# Side-chain swaps in a minibinder against a Deinococcus YbjN domain-containing protein

The target, a YbjN domain-containing protein from Deinococcus: MNKTLWPALTLLTLSPALAATGEVLDATPATLVQVLRSAGYQPTLKPGDAKTSPSIQVGSGEDTVWLYFSGCKAGVCTRVTASNGFEVGQDSAELGPMLAKWNADWYTQAYLDKDGAYLDGTYLLQGGYTRANFVAWFKTYLNELAEFENTLP

The starting binder, 66 residues long: MLTKEELEAKMEAMEARKARDLQGALAEFERTGDADAYDRRLREIRGEYAPERILYIRLYRENFVN

Modelled complex:
Amino acid sequence: MNKTLWPALTLLTLSPALAATGEVLDATPATLVQVLRSAGYQPTLKPGDAKTSPSIQVGSGEDTVWLYFSGCKAGVCTRVTASNGFEVGQDSAELGPMLAKWNADWYTQAYLDKDGAYLDGTYLLQGGYTRANFVAWFKTYLNELAEFENTLP
Amino acid sequence: MLTKEELEAKMEAMEARKARDLQGALAEFERTGDADAYDRRLREIRGEYAPERILYIRLYRENFVN
Repeated sequence: MNKTLWPALTLLTLSPALAATGEVLDATPATLVQVLRSAGYQPTLKPGDAKTSPSIQVGSGEDTVWLYFSGCKAGVCTRVTASNGFEVGQDSAELGPMLAKWNADWYTQAYLDKDGAYLDGTYLLQGGYTRANFVAWFKTYLNELAEFENTLP
Repeated sequence: MLTKEELEAKMEAMEARKARDLQGALAEFERTGDADAYDRRLREIRGEYAPERILYIRLYRENFVN
């Protein structure tokens, strides 16, 4: 009589709360690098120094997005800002009305600097953050960045 | 010239004011159910704070990043 006990491998289905991206992460550059990497991006951390805040370069070349931290105390930061810029022509001052409309209509902030038009978005890290929320925000920034590029002359 | 900490404090104070206004917009929406008015109010709030926010972002990037 061959009584084979089923292996008691109860398939532990991770509950959505355990397998999901609901865990609150420490608001540090290191956790954000890992979140970006696990989401399929190519982050490079620049730790900062006494004068400059930590930053992350996401990607390379012309598609690079910079993430810079602020409000850092003992490695814990309150905000991160995504930023990218595009060259604009000599008549860039004529962009003012279009940028003002963008800034009212979209989540990101568009502005001119001496060498281009820039798009920045800020994410609040204070108190910690979830993987899913940050990735959703970053994808929204990238979608707005693509739309902004299409509106430039 | 503002220090990094002073500029960060100004950014935080501005965000707190904006958050208060956004909460007010949400409360009005909860009372009225008027989604179009809520959307217009959100756009007004974003446009009102954008110049101040852009000033702080530019100063921070110029002096304390890279």

The binder's two helices lie across target strands carrying aromatic residues (Tyr68, Tyr111), small polar ones (Ser70, Thr81) and charged ones (Arg79, Asp113, Asp120). A target loop around Ser53 and a helical stretch around Asp105 flank this surface.

None of these binders has been made or tested, so structures and outcomes alike are predictions. Each variant is built on the running best, initially the starting binder, and compared with it.

## The periphery and the end of helix 2

L26F replaces a helix 1 leucine that has no lasting contact with the target. The swap is predicted to leave the binder about equally potent, and it is not kept. Phe26 stays clear of the target too, which probably explains the indifference.

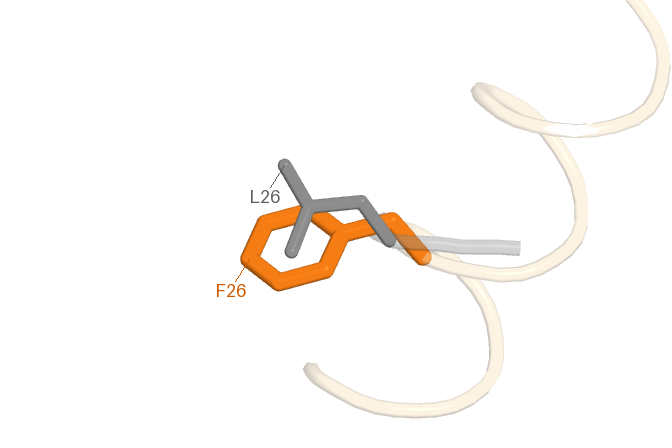
L26F, with the old side chain gray and the new one orange; target residues, blue in these close-ups, are too distant to appear here. These views use one predicted model apiece and draw its polar contacts as dashes; the description keeps to bonds found in a majority of the models.

F64H changes a residue whose backbone hydrogen-bonds to that of target Ser53. The computed verdict is strongly stabilizing for binding, and this becomes the running best. His64 rests against target Ser55, Trp66 and Tyr68 as the binder shifts, engaging the target's Asp49 loop through Lys4 and giving up contacts with target Asn103, Ala104 and Asp105. The gain may owe more to this repositioning than to histidine itself.

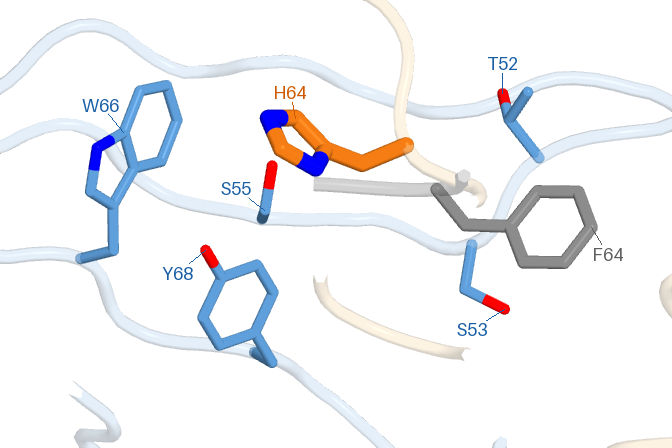
F64H, with the old binder overlaid on the new pose, near target Ser53, Trp66 and Tyr68.

## Across the target's strands

E12D, I57V and R58S come together. Binder Glu12 meets target Gly71 and Arg79, Ile57 touches target Thr81, and Arg58 forms a salt bridge with target Asp113. The interface is predicted to bind far worse, and the variant is dropped. No reliable pose emerges. Shorter side chains may fail to reach their partners, but no single swap can be blamed.

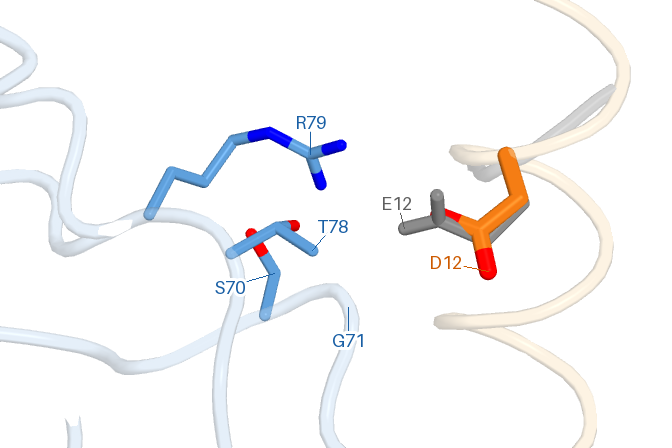
E12D, overlaid on the earlier pose, near target Gly71 and Arg79.

E8W replaces a glutamate that hydrogen-bonds to target Ser53 and the backbone of target Gly71. For this binder, the swap is expected to hinder binding severely, so Glu8 stays. The placement becomes uncertain, plausibly because a bulky indole cannot accept hydrogen bonds as the carboxylate does.

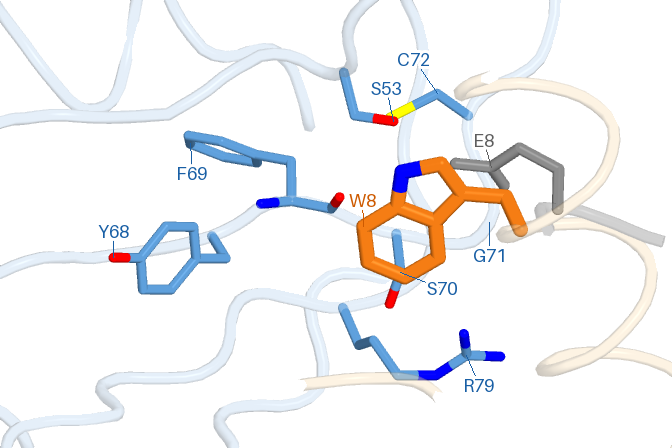
E8W, overlaid on the earlier pose, near target Ser53, Ser70 and Gly71.

The next variant combines A50Y, Y60F and V65A. Binder Ala50 has no steady partner, Tyr60 lies against target Ser53, Tyr68 and Ser70, and Val65 grazes target Thr52. This sequence is modelled as binding much more loosely and is set aside. Without a trustworthy pose, the contacts cannot say which swap is responsible.

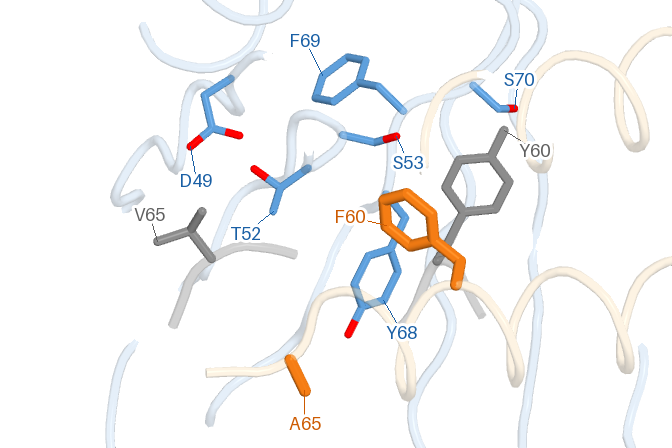
Y60F and V65A, overlaid on the earlier pose, near target Thr52, Tyr68 and Ser70.

I57N puts an amide where a helix 2 isoleucine touches target Thr81. The variant shows better predicted binding and becomes the running best. Asn57 hydrogen-bonds to target Asp120 and, through its backbone, to target Tyr68, suggesting that this spot suits a polar group. The binder also moves: Met11 reaches target Arg79 and Glu15 reaches target Leu124, while Lys4 loses its hold on the loop.

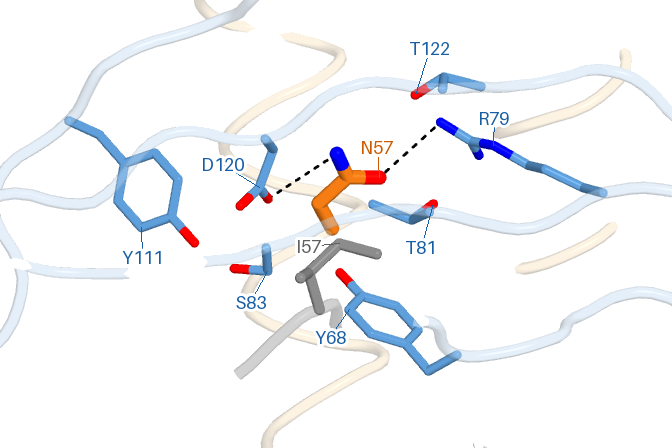
I57N among target Tyr68, Thr81 and Asp120.

M11Y changes the helix 1 methionine now resting on target Arg79. It is predicted to make the binder far less potent, so Met11 stays. No dependable pose results; perhaps a rigid ring cannot fit along the arginine as a flexible chain can.

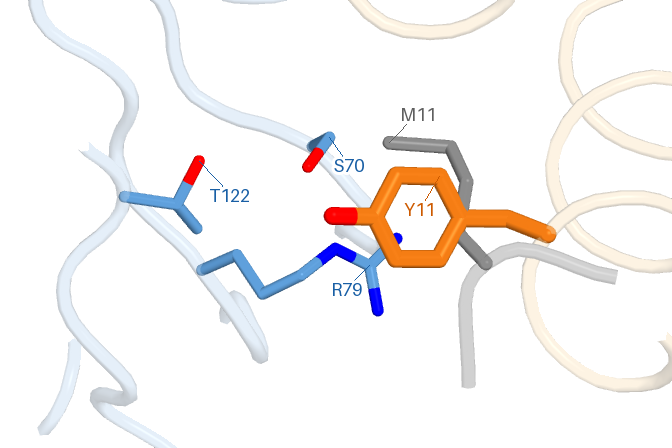
M11Y near target Ser70, Arg79 and Thr122.

L26F is tried again on this background, where binder Leu26 still has no steady partner. The computed verdict is roughly neutral, and leucine stays. The phenylalanine again finds nothing to hold, consistent with a position outside the interface.

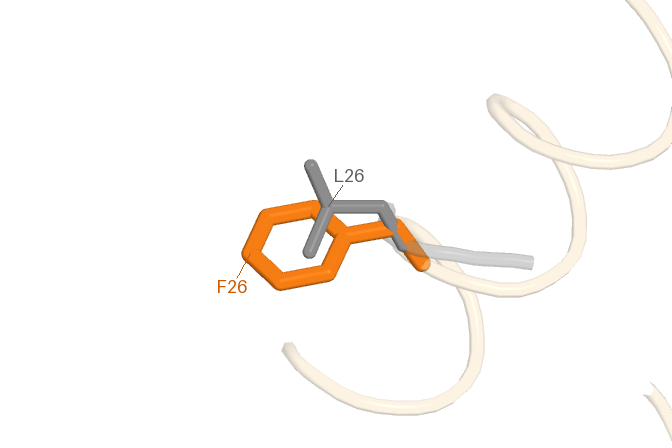
L26F, with no target residue near enough to draw.

## Helix 2 and its flanks

R58Y replaces an arginine that lies on target Tyr111 and pairs with target Asp113. The interface is expected to bind far worse, and the swap is rejected. With the pose uncertain, the lost charge and the ring's bulk are both possible causes.

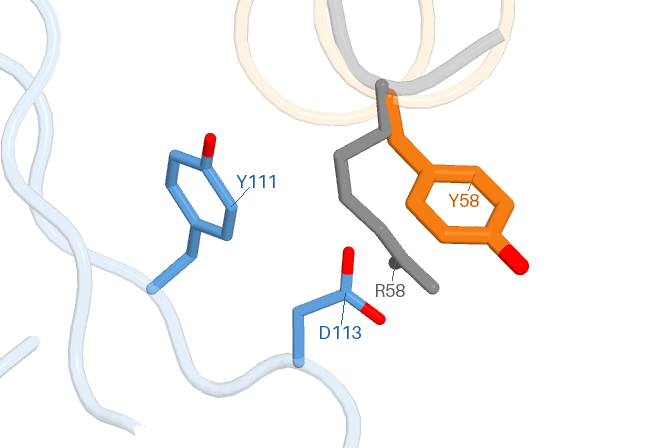
R58Y, overlaid on the earlier pose, beside target Tyr111 and Asp113.

R53Q changes an arginine that hydrogen-bonds to target Gln109, touches target Thr122 and sits near target Arg79. For this binder, the swap helps predicted binding and is carried forward. Gln53 keeps only packing against Gln109, while binder Arg61 gains contact with target Tyr118. Relief of the repulsion from Arg79 likely outweighs the lost hydrogen bond.

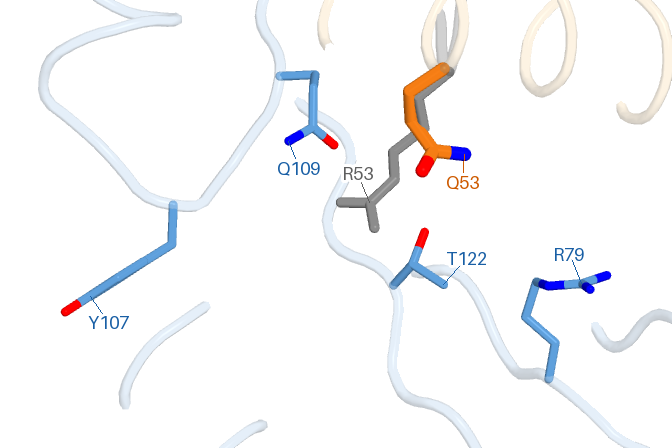
R53Q near target Arg79, Gln109 and Thr122.

Y60W enlarges a ring that hydrogen-bonds to target Ser53 and sits against target Tyr68 and Ser70. The sequence is predicted to bind about as tightly, so Tyr60 stays. Trp60 keeps Ser70 and bonds to the backbone of target Phe69, apparently an even trade.

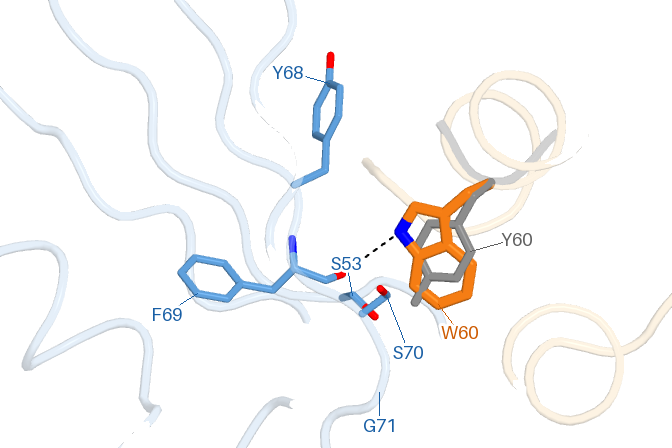
Y60W near target Ser53, Tyr68, Phe69 and Ser70.

R43Y replaces an arginine that touches target Ala104 and forms a salt bridge with target Asp105. The variant shows much poorer computed binding and is dropped. Tyr43 leans on Asp105 but cannot complement its charge, the likely cost in this pose.

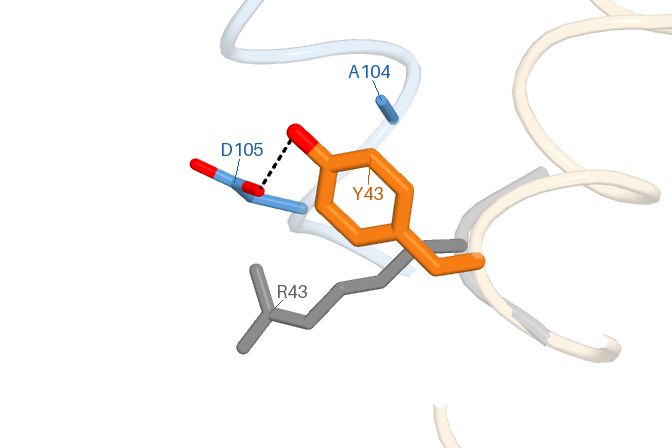
R43Y beside target Ala104 and Asp105.

K4M, R46K and Y60T arrive together. Binder Lys4 brushes the target's Ser53 loop, Arg46 bonds to the backbone of target Ala104 and touches target Tyr107, and Tyr60 covers target Ser53, Tyr68 and Ser70. The trio is predicted to render the binder far less potent and is discarded. Met4 only grazes Ser53, Lys46 switches to the backbone of target Trp106, and Thr60 hardly reaches Ser70. Losing the ring could matter, though the effects cannot be separated.

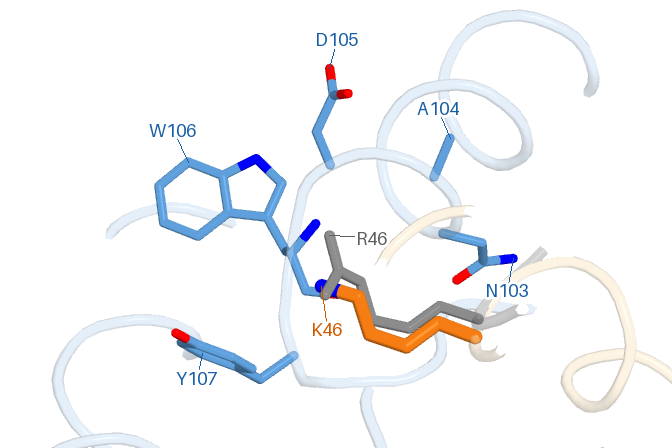
R46K near target Ala104, Trp106 and Tyr107.

K10R alters a helix 1 lysine with no persistent target contact. The modelled verdict is essentially neutral, and Lys10 stays. Arg10 keeps the charge and also goes unpartnered, so the interface probably sees little difference.

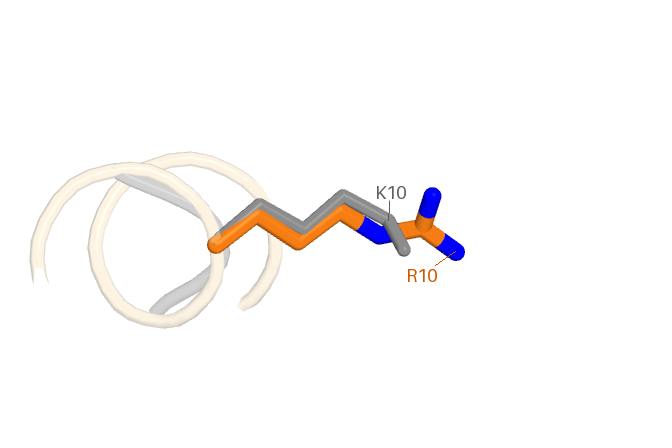
K10R, with no target residue within drawing distance.

R58L, Y60F and H64F all fall late in helix 2. Binder Arg58 meets target Tyr111 and Asp113, Tyr60 hydrogen-bonds to target Ser53, and His64 by now holds only a backbone bond to that serine. The interface is predicted to bind better, and all three swaps enter the running best.

Leu58 lies against Tyr111 and Asp113 without a salt bridge, Phe60 keeps the tyrosine's packing, and Phe64 keeps the backbone bond. Binder Asn66 gains a hydrogen bond to target Thr52. No swap earns individual credit, but charge at 58, the hydroxyl at 60 and histidine at 64 all seem dispensable here. That points toward shape as the trouble with R58Y.

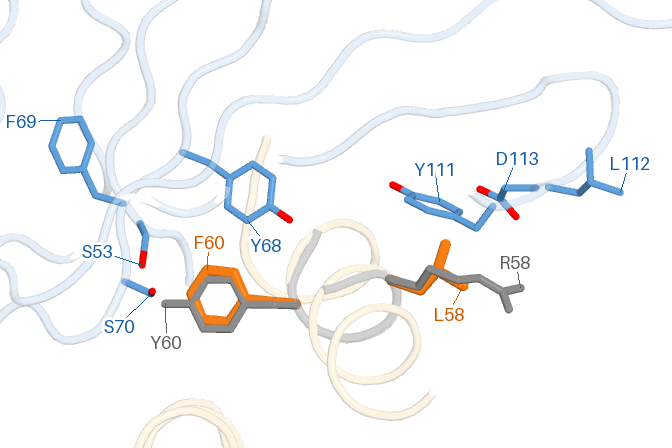
Y60F and R58L near target Tyr68, Ser70, Tyr111 and Asp113.

## Around the rim of the site

E8I replaces a glutamate that touches target Ser70 and bonds to the backbone of target Gly71. For this binder, the swap is predicted to hinder binding and is not kept. Ile8 still touches Gly71 but cannot make the hydrogen bond. Together with E8W, this suggests that the position needs an acceptor.

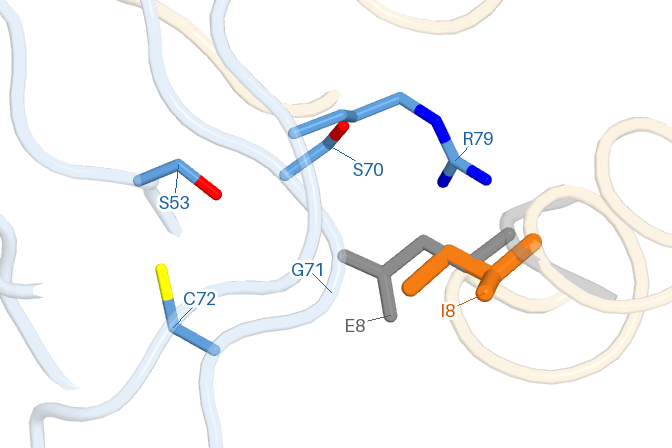
E8I near target Ser70, Gly71 and Arg79.

F60W changes the ring lying on target Ser53, Tyr68 and Ser70. The sequence is expected to bind with much the same tightness, so Phe60 stays. Trp60 again keeps Ser70 and bonds to the backbone of target Phe69, which may offset the packing it gives up.

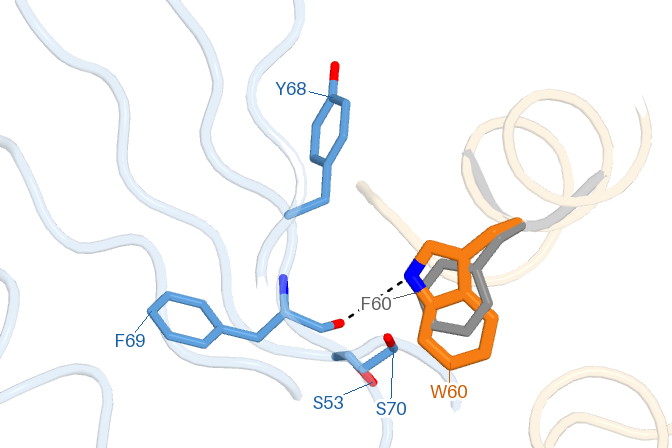
F60W near target Ser53, Tyr68, Phe69 and Ser70.

K18H, R61I and N66T are combined. Binder Lys18 skims target Gln109, and Asn66 hydrogen-bonds to target Thr52. Binder Arg61 touches target Tyr68, bonds to target Tyr111 and pairs with target Asp113. The variant shows poorer predicted binding and is dropped. His18 has no steady contact, Ile61 keeps only Tyr68, and Thr66 scarcely meets Thr52. Lost polar bonds are a plausible cause, with each swap's share unknown.

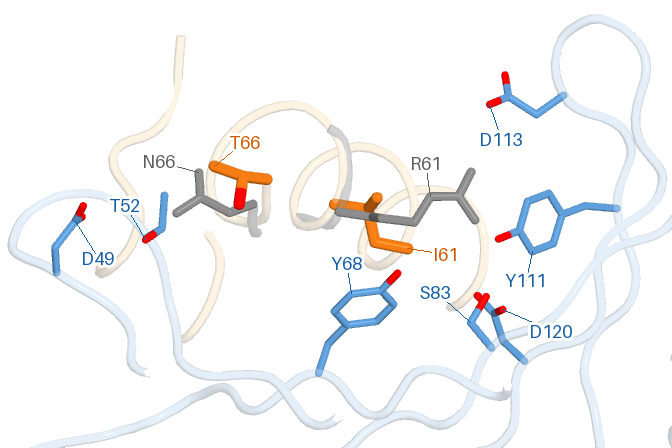
R61I and N66T near target Thr52, Tyr68, Tyr111 and Asp113.

R46M replaces the arginine bonded to the backbone of target Ala104. It is predicted to leave the binder less potent, so Arg46 stays. Met46 settles on target Tyr107, and binder Arg43 loses its salt bridge to target Asp105. New contacts elsewhere, including binder Asp39 to Tyr107, apparently do not compensate.

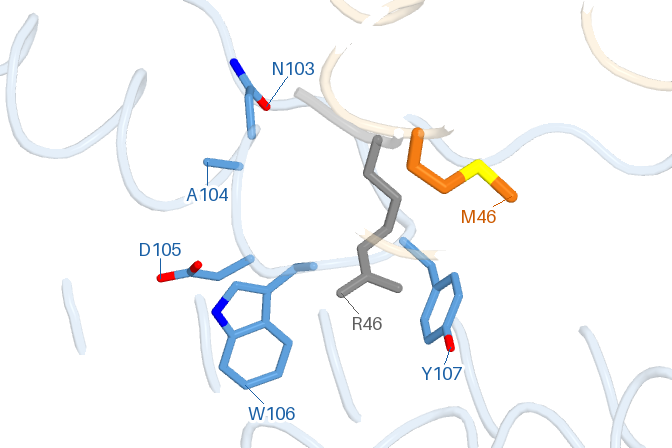
R46M near target Ala104, Asp105 and Tyr107.

## What this target wants

The overall best differs from the start by R53Q, I57N, R58L and Y60F, with position 64 back at phenylalanine. It is predicted to bind far better than the start, through a confidently modelled interface.

Its sequence: MLTKEELEAKMEAMEARKARDLQGALAEFERTGDADAYDRRLREIRGEYAPEQILYNLLFRENFVN

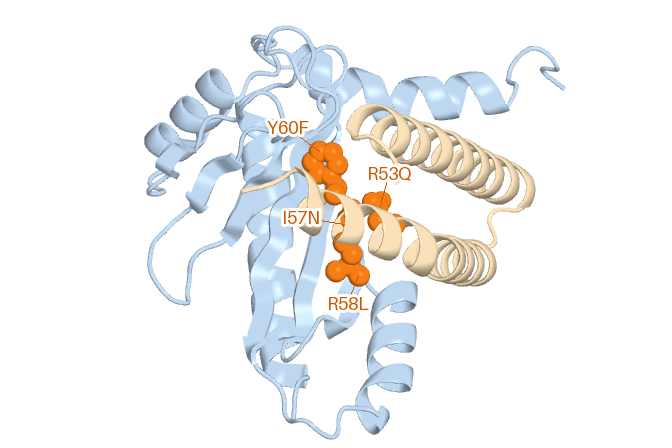
The final complex, with the target pale blue, the binder pale orange and the side chains that differ from the start as orange spheres.

Over the strands, the predictions favor neutral amides on the binder: Asn57 to bond with target Asp120, and Gln53 to avoid a positive charge near target Arg79. They favor an aromatic ring at 60, where tyrosine, phenylalanine and tryptophan all serve, and leucine or arginine over tyrosine at 58. Flexible Met11 is preferred to a ring against target Arg79.

At the rim, they favor Glu8 for the backbone of target Gly71, and Arg43 and Arg46 for target Asp105 and Ala104. Binder Arg61 and Asn66 look worth keeping, though that evidence comes from a combined variant, while the swaps at 10 and 26 make little difference. Above all, the predictions argue against trading the charged anchors at 8, 43 and 46 for hydrophobic or aromatic side chains.